Designing a small helical binder for a PRC-barrel domain-containing protein

The binder covers a patch of this PRC-barrel domain-containing protein made of short strands, a loop bearing proline and aromatic side chains, and a lysine on a nearby helix. The binder itself has 92 residues and three helices.

Target sequence: MSGSTKGDSVENIMWEYQENSGHWAGADLTGYKVEASDGHIGKVDKHSEDVDARYIVVDTGPWIFGKHVLLPAGTVASIDTANETIHVSRTKEEIKNSPEFDKDKHTGDADYHQRVGSYYSDSRTGY

Starting binder: MLEEKMDEIEEKMDEKYDEQYNNYPEEQDEFEDAMKELFKKIRKGEKGLSEEEYDEIMEKFYPIYNKLHPYYKEYFELLYEYIDLKKELNKQ

Every structure and every effect on binding described here is computed, with none measured. Each step alters the current lead and is compared with it. Residues belong to the binder unless marked as the target's.

At the outset, E10, M13, F39, R43 and Y82 surround the target's F65, while Y17, F31, F39 and Y75 meet the target's P62. Acidic side chains pair with the target's K43, K92 and K96.

We begin with D to Q at position 18, in helix 1, and the prediction looks like an improvement. D18 forms a salt bridge with the target's K92. Q18 instead lies against the target's G39 and H40 and hydrogen bonds to that histidine's backbone, while Y21 leaves the target's K33. The longer, neutral amide probably suits this strand, and D14 is still available to pair with the lysine. This becomes the current lead.

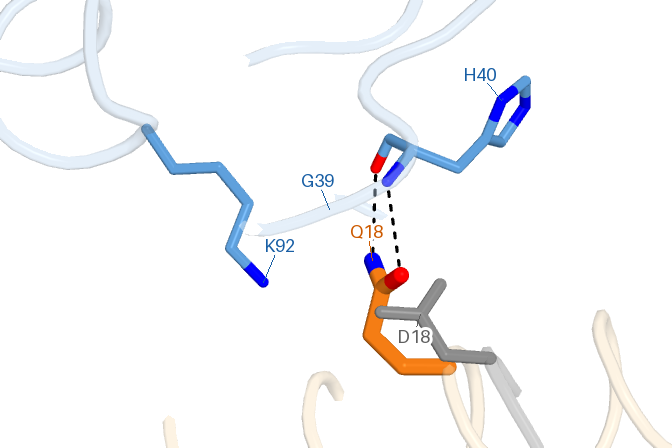
D to Q at position 18 beside the target's G39, H40 and K92, with the old side chain gray, the new one orange and target residues blue. Here and below, any dashes link polar atoms that lie close in one sampled model; the text follows the consensus of the predictions, so the two can differ.

Next come M to Q at position 13, E to V at position 32 and E to M at position 46. Predicted binding drops sharply, and the binder cannot be placed reliably. In the lead, M13 touches the target's F65, E32 meets the target's K43 and P62, and E46 sits in a loop without steady contact. A polar glutamine may suit the aromatic ring poorly, though the three changes cannot be separated here.

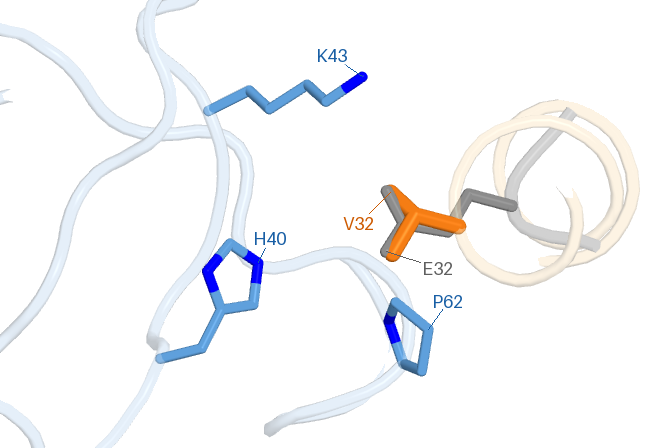
E to V at position 32, with the target's H40, K43 and P62.

The variant with E to L at position 10, Q to D at position 28 and E to V at position 32 is predicted to bind better. L10 and V32 give up salt bridges to the target's K96 and K43 but keep touching the target's F65 and P62, respectively. D28 grazes the target's H40. I42 and L79 join in around the target's F65, while D14 leaves the target's W63. A more hydrophobic surround plausibly suits this loop, and valine alone is unlikely to explain the previous step. All three are carried forward.

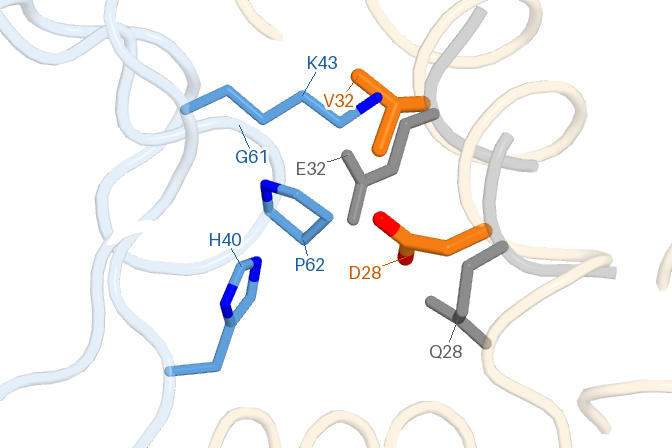
E to V at position 32 and Q to D at position 28, with the target's H40, K43, G61 and P62.

With F to L at position 39, R to F at position 43 and Y to F at position 82, the modelled interface is far worse than the lead's. L39 keeps the target's P62 but loses the target's G61 and F65. F43 still touches the target's F65, without arginine's hydrogen bond to its backbone. F82, M13, I42 and L79 all lose hold of that ring, suggesting that shape matters as well as hydrophobicity.

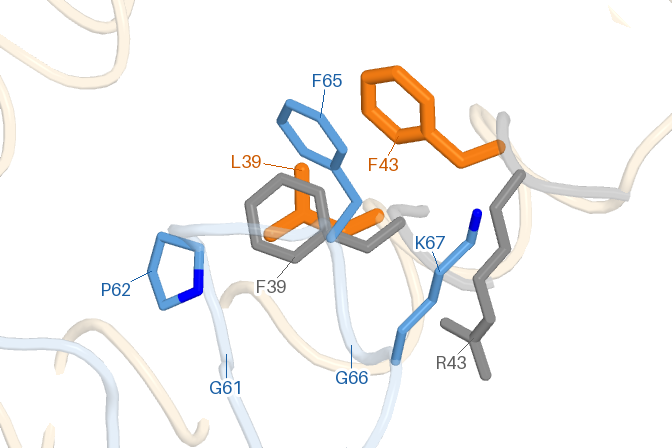
F to L at position 39 and R to F at position 43, with the target's G61, P62, F65, G66 and K67.

For D to S at position 14 and Y to H at position 21, both in helix 1, expected affinity is down. S14 trades a salt bridge with the target's K92 for a hydrogen bond, and H21 stays against the target's H40. Y75 gains a backbone hydrogen bond and closer contact with the target's P62, but the lost charge or smaller ring may outweigh that.

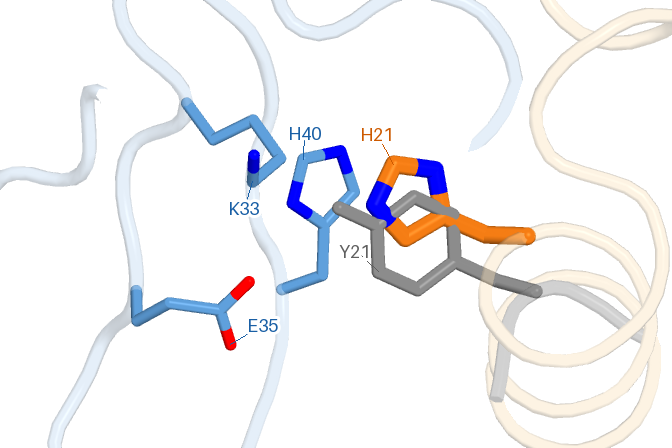
Y to H at position 21, with the target's K33, E35 and H40.

After V to I at position 32 and Y to L at position 75, computed binding shows a large decrease, with no dependable placement. In the lead, both residues meet the target's P62, Y75 only lightly. Losing the tyrosine's ring and hydroxyl could matter, as could the shape of isoleucine.

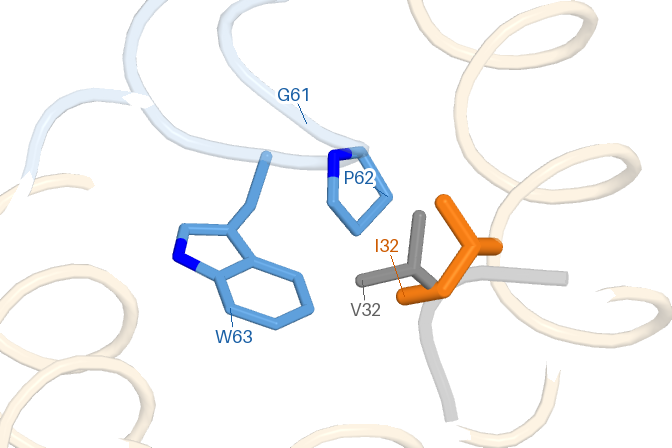
V to I at position 32, with the target's G61, P62 and W63.

Taken together, D to N at position 14, D to G at position 29 and Y to E at position 82 look like a long step backward in the prediction. No trustworthy complex emerges. The replacements remove the acids paired with the target's K92 and K43, and put a charge where Y82 meets the target's F65. Glycine may also loosen helix 2.

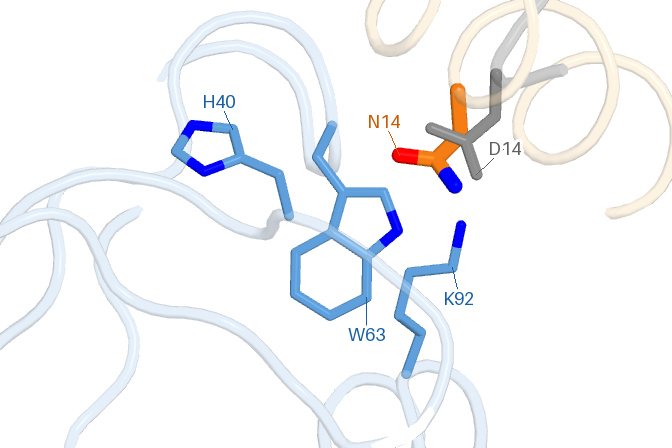
D to N at position 14, with the target's H40, W63 and K92.

On Y to F at position 17 and Y to M at position 75, predicted binding goes far down, and the binder's position is uncertain. Y17 had rested against the target's H40 and P62, with Y75 at the proline's edge. Both hydroxyls and one ring disappear. Replacing Y75 is common to this step and the isoleucine variant, so it may matter more than its light contact suggests.

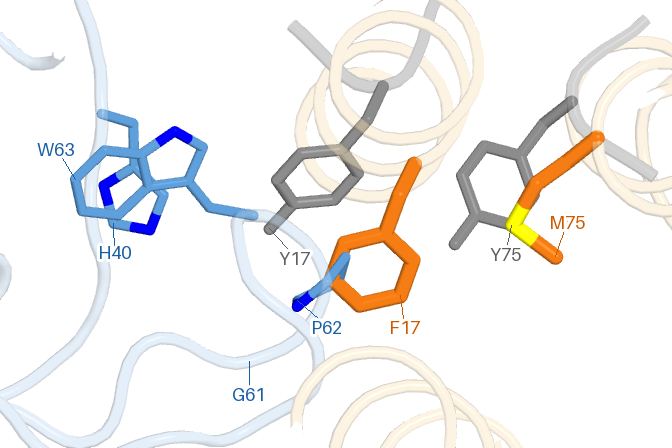
Y to F at position 17 and Y to M at position 75, laid onto the earlier pose, with the target's H40, G61, P62 and W63.

The variant with only I to Y at position 42, in helix 2, is predicted to bind much worse. Isoleucine fits against the target's F65, whereas tyrosine hardly reaches it. F39 loses the target's G61 and P62, and R43 loses its backbone hydrogen bond, although K36 gains a salt bridge to the target's D59. The bulky ring probably disturbs how the loop is seated.

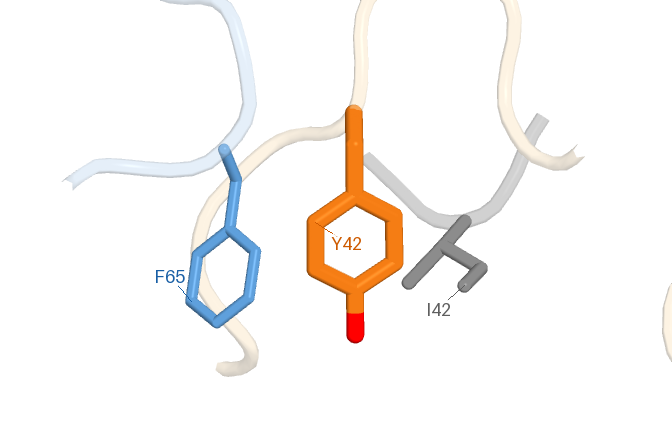
I to Y at position 42 beside the target's F65, with the old binder laid onto the new pose.

With K to L at position 12, K to E at position 40 and L to Y at position 89, the modelled interface is about equal to the lead's. None of these positions holds the target steadily before or after, which may explain the tolerance, though R43 loses its side-chain contact with the target's F65. The lead stays.

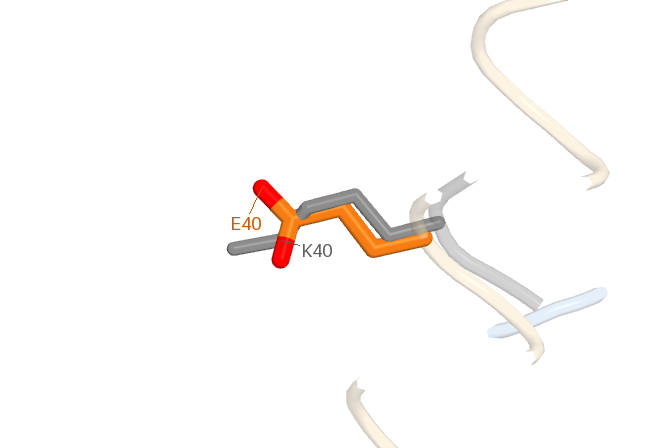
K to E at position 40, with no target residue close enough to draw.

For D to L at position 14, Y to H at position 21 and L to M at position 79, expected affinity is sharply down, and no binding arrangement is convincing. The original residues meet the target's K92, H40 and F65, respectively. Leucine cannot pair with lysine, so the charge at position 14 is again a suspect, as is the recurring histidine.

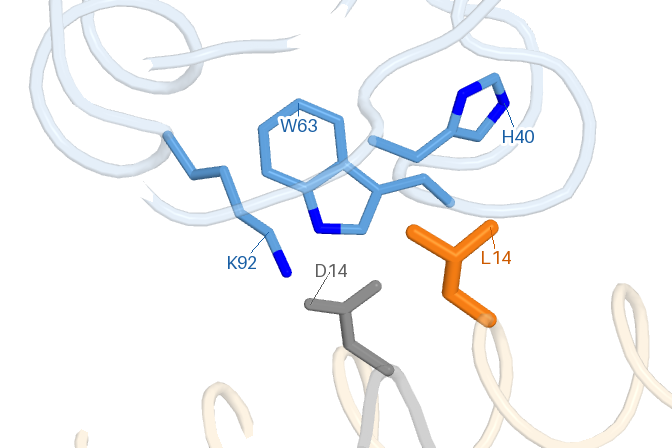
D to L at position 14, with the target's H40, W63 and K92.

After D to E at position 28, F to M at position 39 and L to Q at position 79, computed binding falls steeply and the placement becomes unreliable. D28 only skims the target's H40, but F39 spans the target's G61, P62 and F65, and L79 also meets that phenylalanine. Losing a flat ring and adding a polar amide there seem the likelier causes.

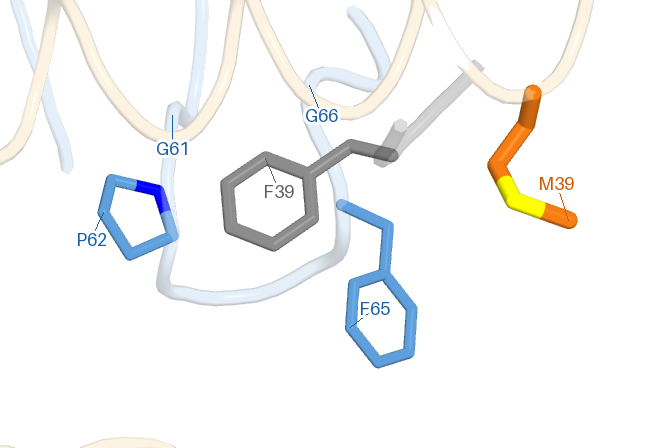
F to M at position 39, laid onto the earlier pose, with the target's G61, P62, F65 and G66.

Combining Y to H at position 21, D to N at position 28 and R to L at position 43 looks like a major predicted setback, with no settled complex. Y21 and D28 had bordered the target's H40, and R43 had lain along the target's F65 and K67. Leucine, like phenylalanine earlier, cannot supply arginine's hydrogen bond to the loop backbone, which may contribute.

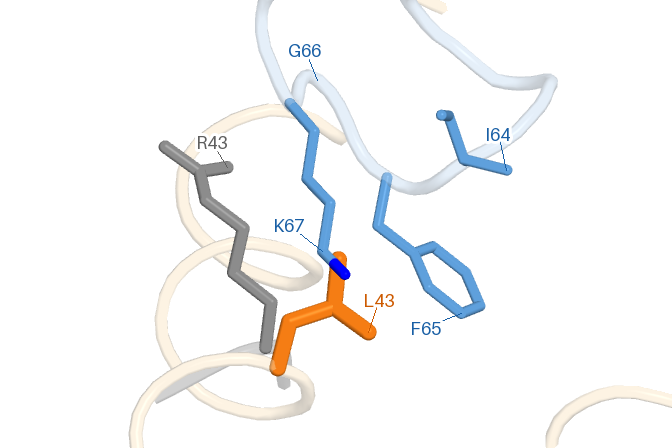
R to L at position 43, laid onto the earlier pose, with the target's I64, F65, G66 and K67.

On D to E at position 7, in helix 1, predicted binding stays about the same. D7 has no steady partner, while the longer E7 forms a salt bridge with the target's K96. An ion pair at the rim may add little because water competes for both charges. It is not kept.

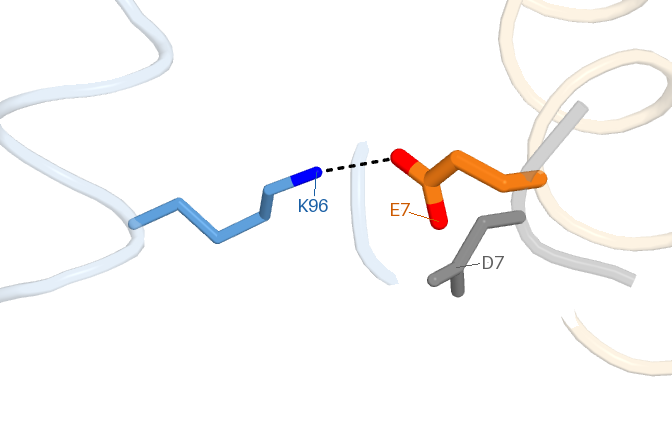
D to E at position 7, with the target's K96.

The variant with V to F at position 32 and D to E at position 33, both in helix 2, is predicted to bind better. Valine touches only the target's P62, whereas F32 spreads over the target's G42, K43 and D59 through P62. R43 gains a hydrogen bond to the backbone of the target's G66, and Y75 to that of the target's P62. Position 33 has no steady contact either way, so the broad ring is the likelier contributor, though it is not tested alone. This becomes the current lead.

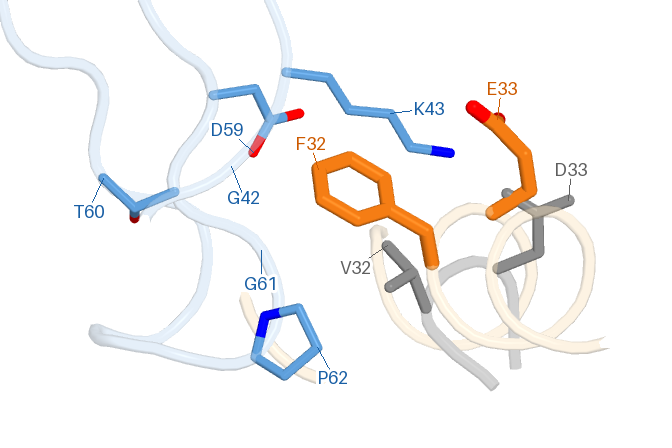
V to F at position 32 and D to E at position 33, with the target's G42, K43, D59, T60, G61 and P62.

With G to T at position 48, the modelled interface is worse than the lead's. Neither residue holds the target, so contacts do not explain this. The binder's loop may need a backbone shape that glycine adopts more easily.

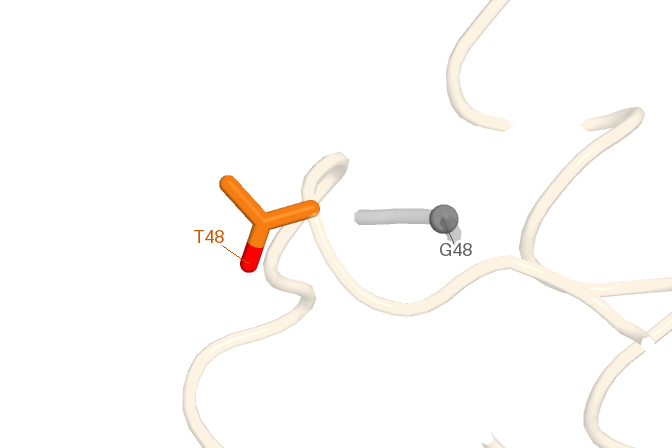
G to T at position 48, with the old binder laid onto the new pose and no target residue near enough to draw.

For Q to A at position 20, P to E at position 63 and I to L at position 64, expected affinity is up. None steadily touches the target before or after, and R43 loses its bond to the target's G66, so contacts offer no explanation. Alanine in helix 1 and the removal of proline from helix 3 might steady the fold. All three are kept.

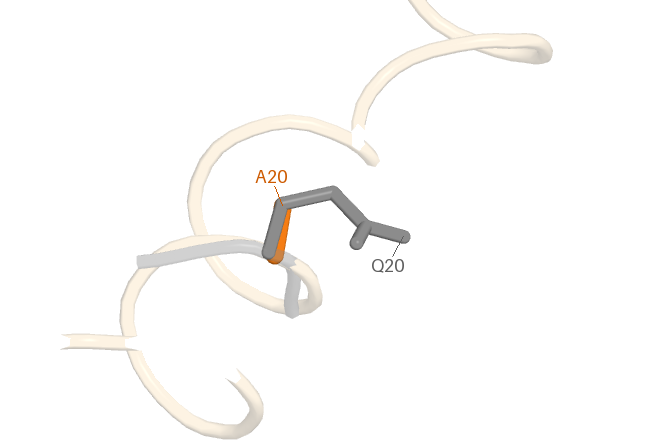
Q to A at position 20, with no target residue close enough to draw.

After Y to E at position 21, L to I at position 79 and Y to W at position 82, computed binding shows a large decrease and the binder shifts. I79 and W82 still meet the target's F65. E21 pairs with the target's K43, abandoning tyrosine's hydrogen bonds to the target's E35 and H40. D29 loses that lysine, Y17 loses the histidine, and Q18 loses its backbone bond. D7 moves near the target's K96 but also the like-charged E93. Y21 may help keep helix 1 aligned.

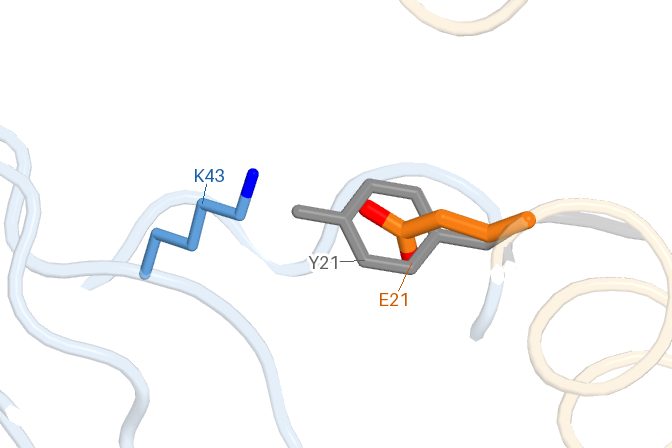
Y to E at position 21 beside the target's K43, with the old binder laid onto the new pose.

Pairing F to Y at position 39 with I to R at position 42 looks like a large predicted loss. Y39 keeps phenylalanine's contacts and adds the target's G66, but R42 only brushes the target's F65, and R43 loses its backbone hydrogen bond. Q18 also loses side-chain contact with the target's H40 and bonds to the target's K92. The resemblance to tyrosine at position 42 suggests that this spot needs a compact hydrophobic residue.

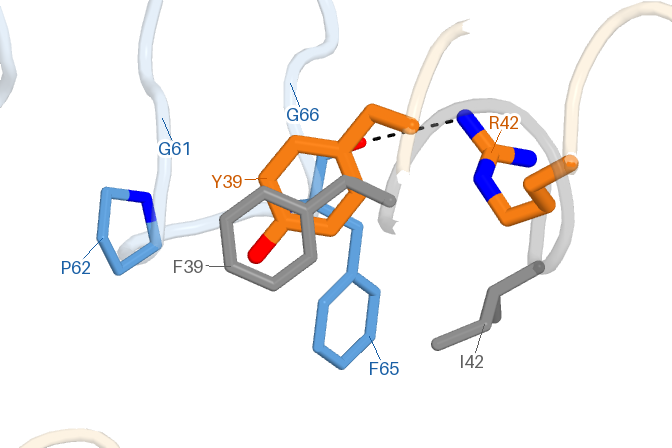
F to Y at position 39 and I to R at position 42, with the target's G61, P62, F65 and G66.

The best design overall carries L10, Q18, A20, D28, F32, E33, E63 and L64. It is predicted to bind far better than the starting binder, with a confidently modelled interface.

Final binder: MLEEKMDEILEKMDEKYQEAYNNYPEEDDEFFEAMKELFKKIRKGEKGLSEEEYDEIMEKFYELYNKLHPYYKEYFELLYEYIDLKKELNKQ

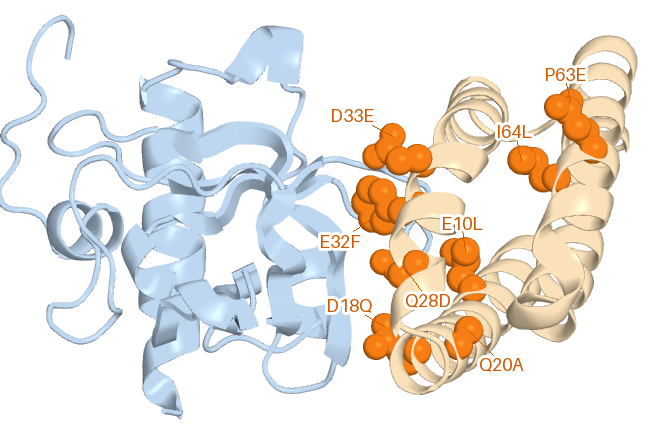
The final complex, with the target pale blue, the binder pale orange and side chains that differ from the start as orange spheres.

The predictions favor a closely fitted, mostly hydrophobic cradle for the target's loop. L10, M13, F39, I42, L79 and Y82 surround the target's F65, while the rings of Y17, F31, F32, F39 and Y75 meet the target's P62, with F32 extending over the adjoining strand. Around that core they favor hydrogen bonds to the target's backbone from Q18, R43 and Y75, and a tyrosine at position 21 for the target's E35 and H40. D14, D29 and K36 complement the target's K92, K43 and D59.

They disfavor tyrosine or arginine at position 42 and threonine in place of G48, and an extra salt bridge at the rim brings no clear gain. On the weaker evidence of combined replacements, they also argue against putting polar residues in the cradle, removing the charge at position 14, or replacing Y21, F39, R43 or Y75.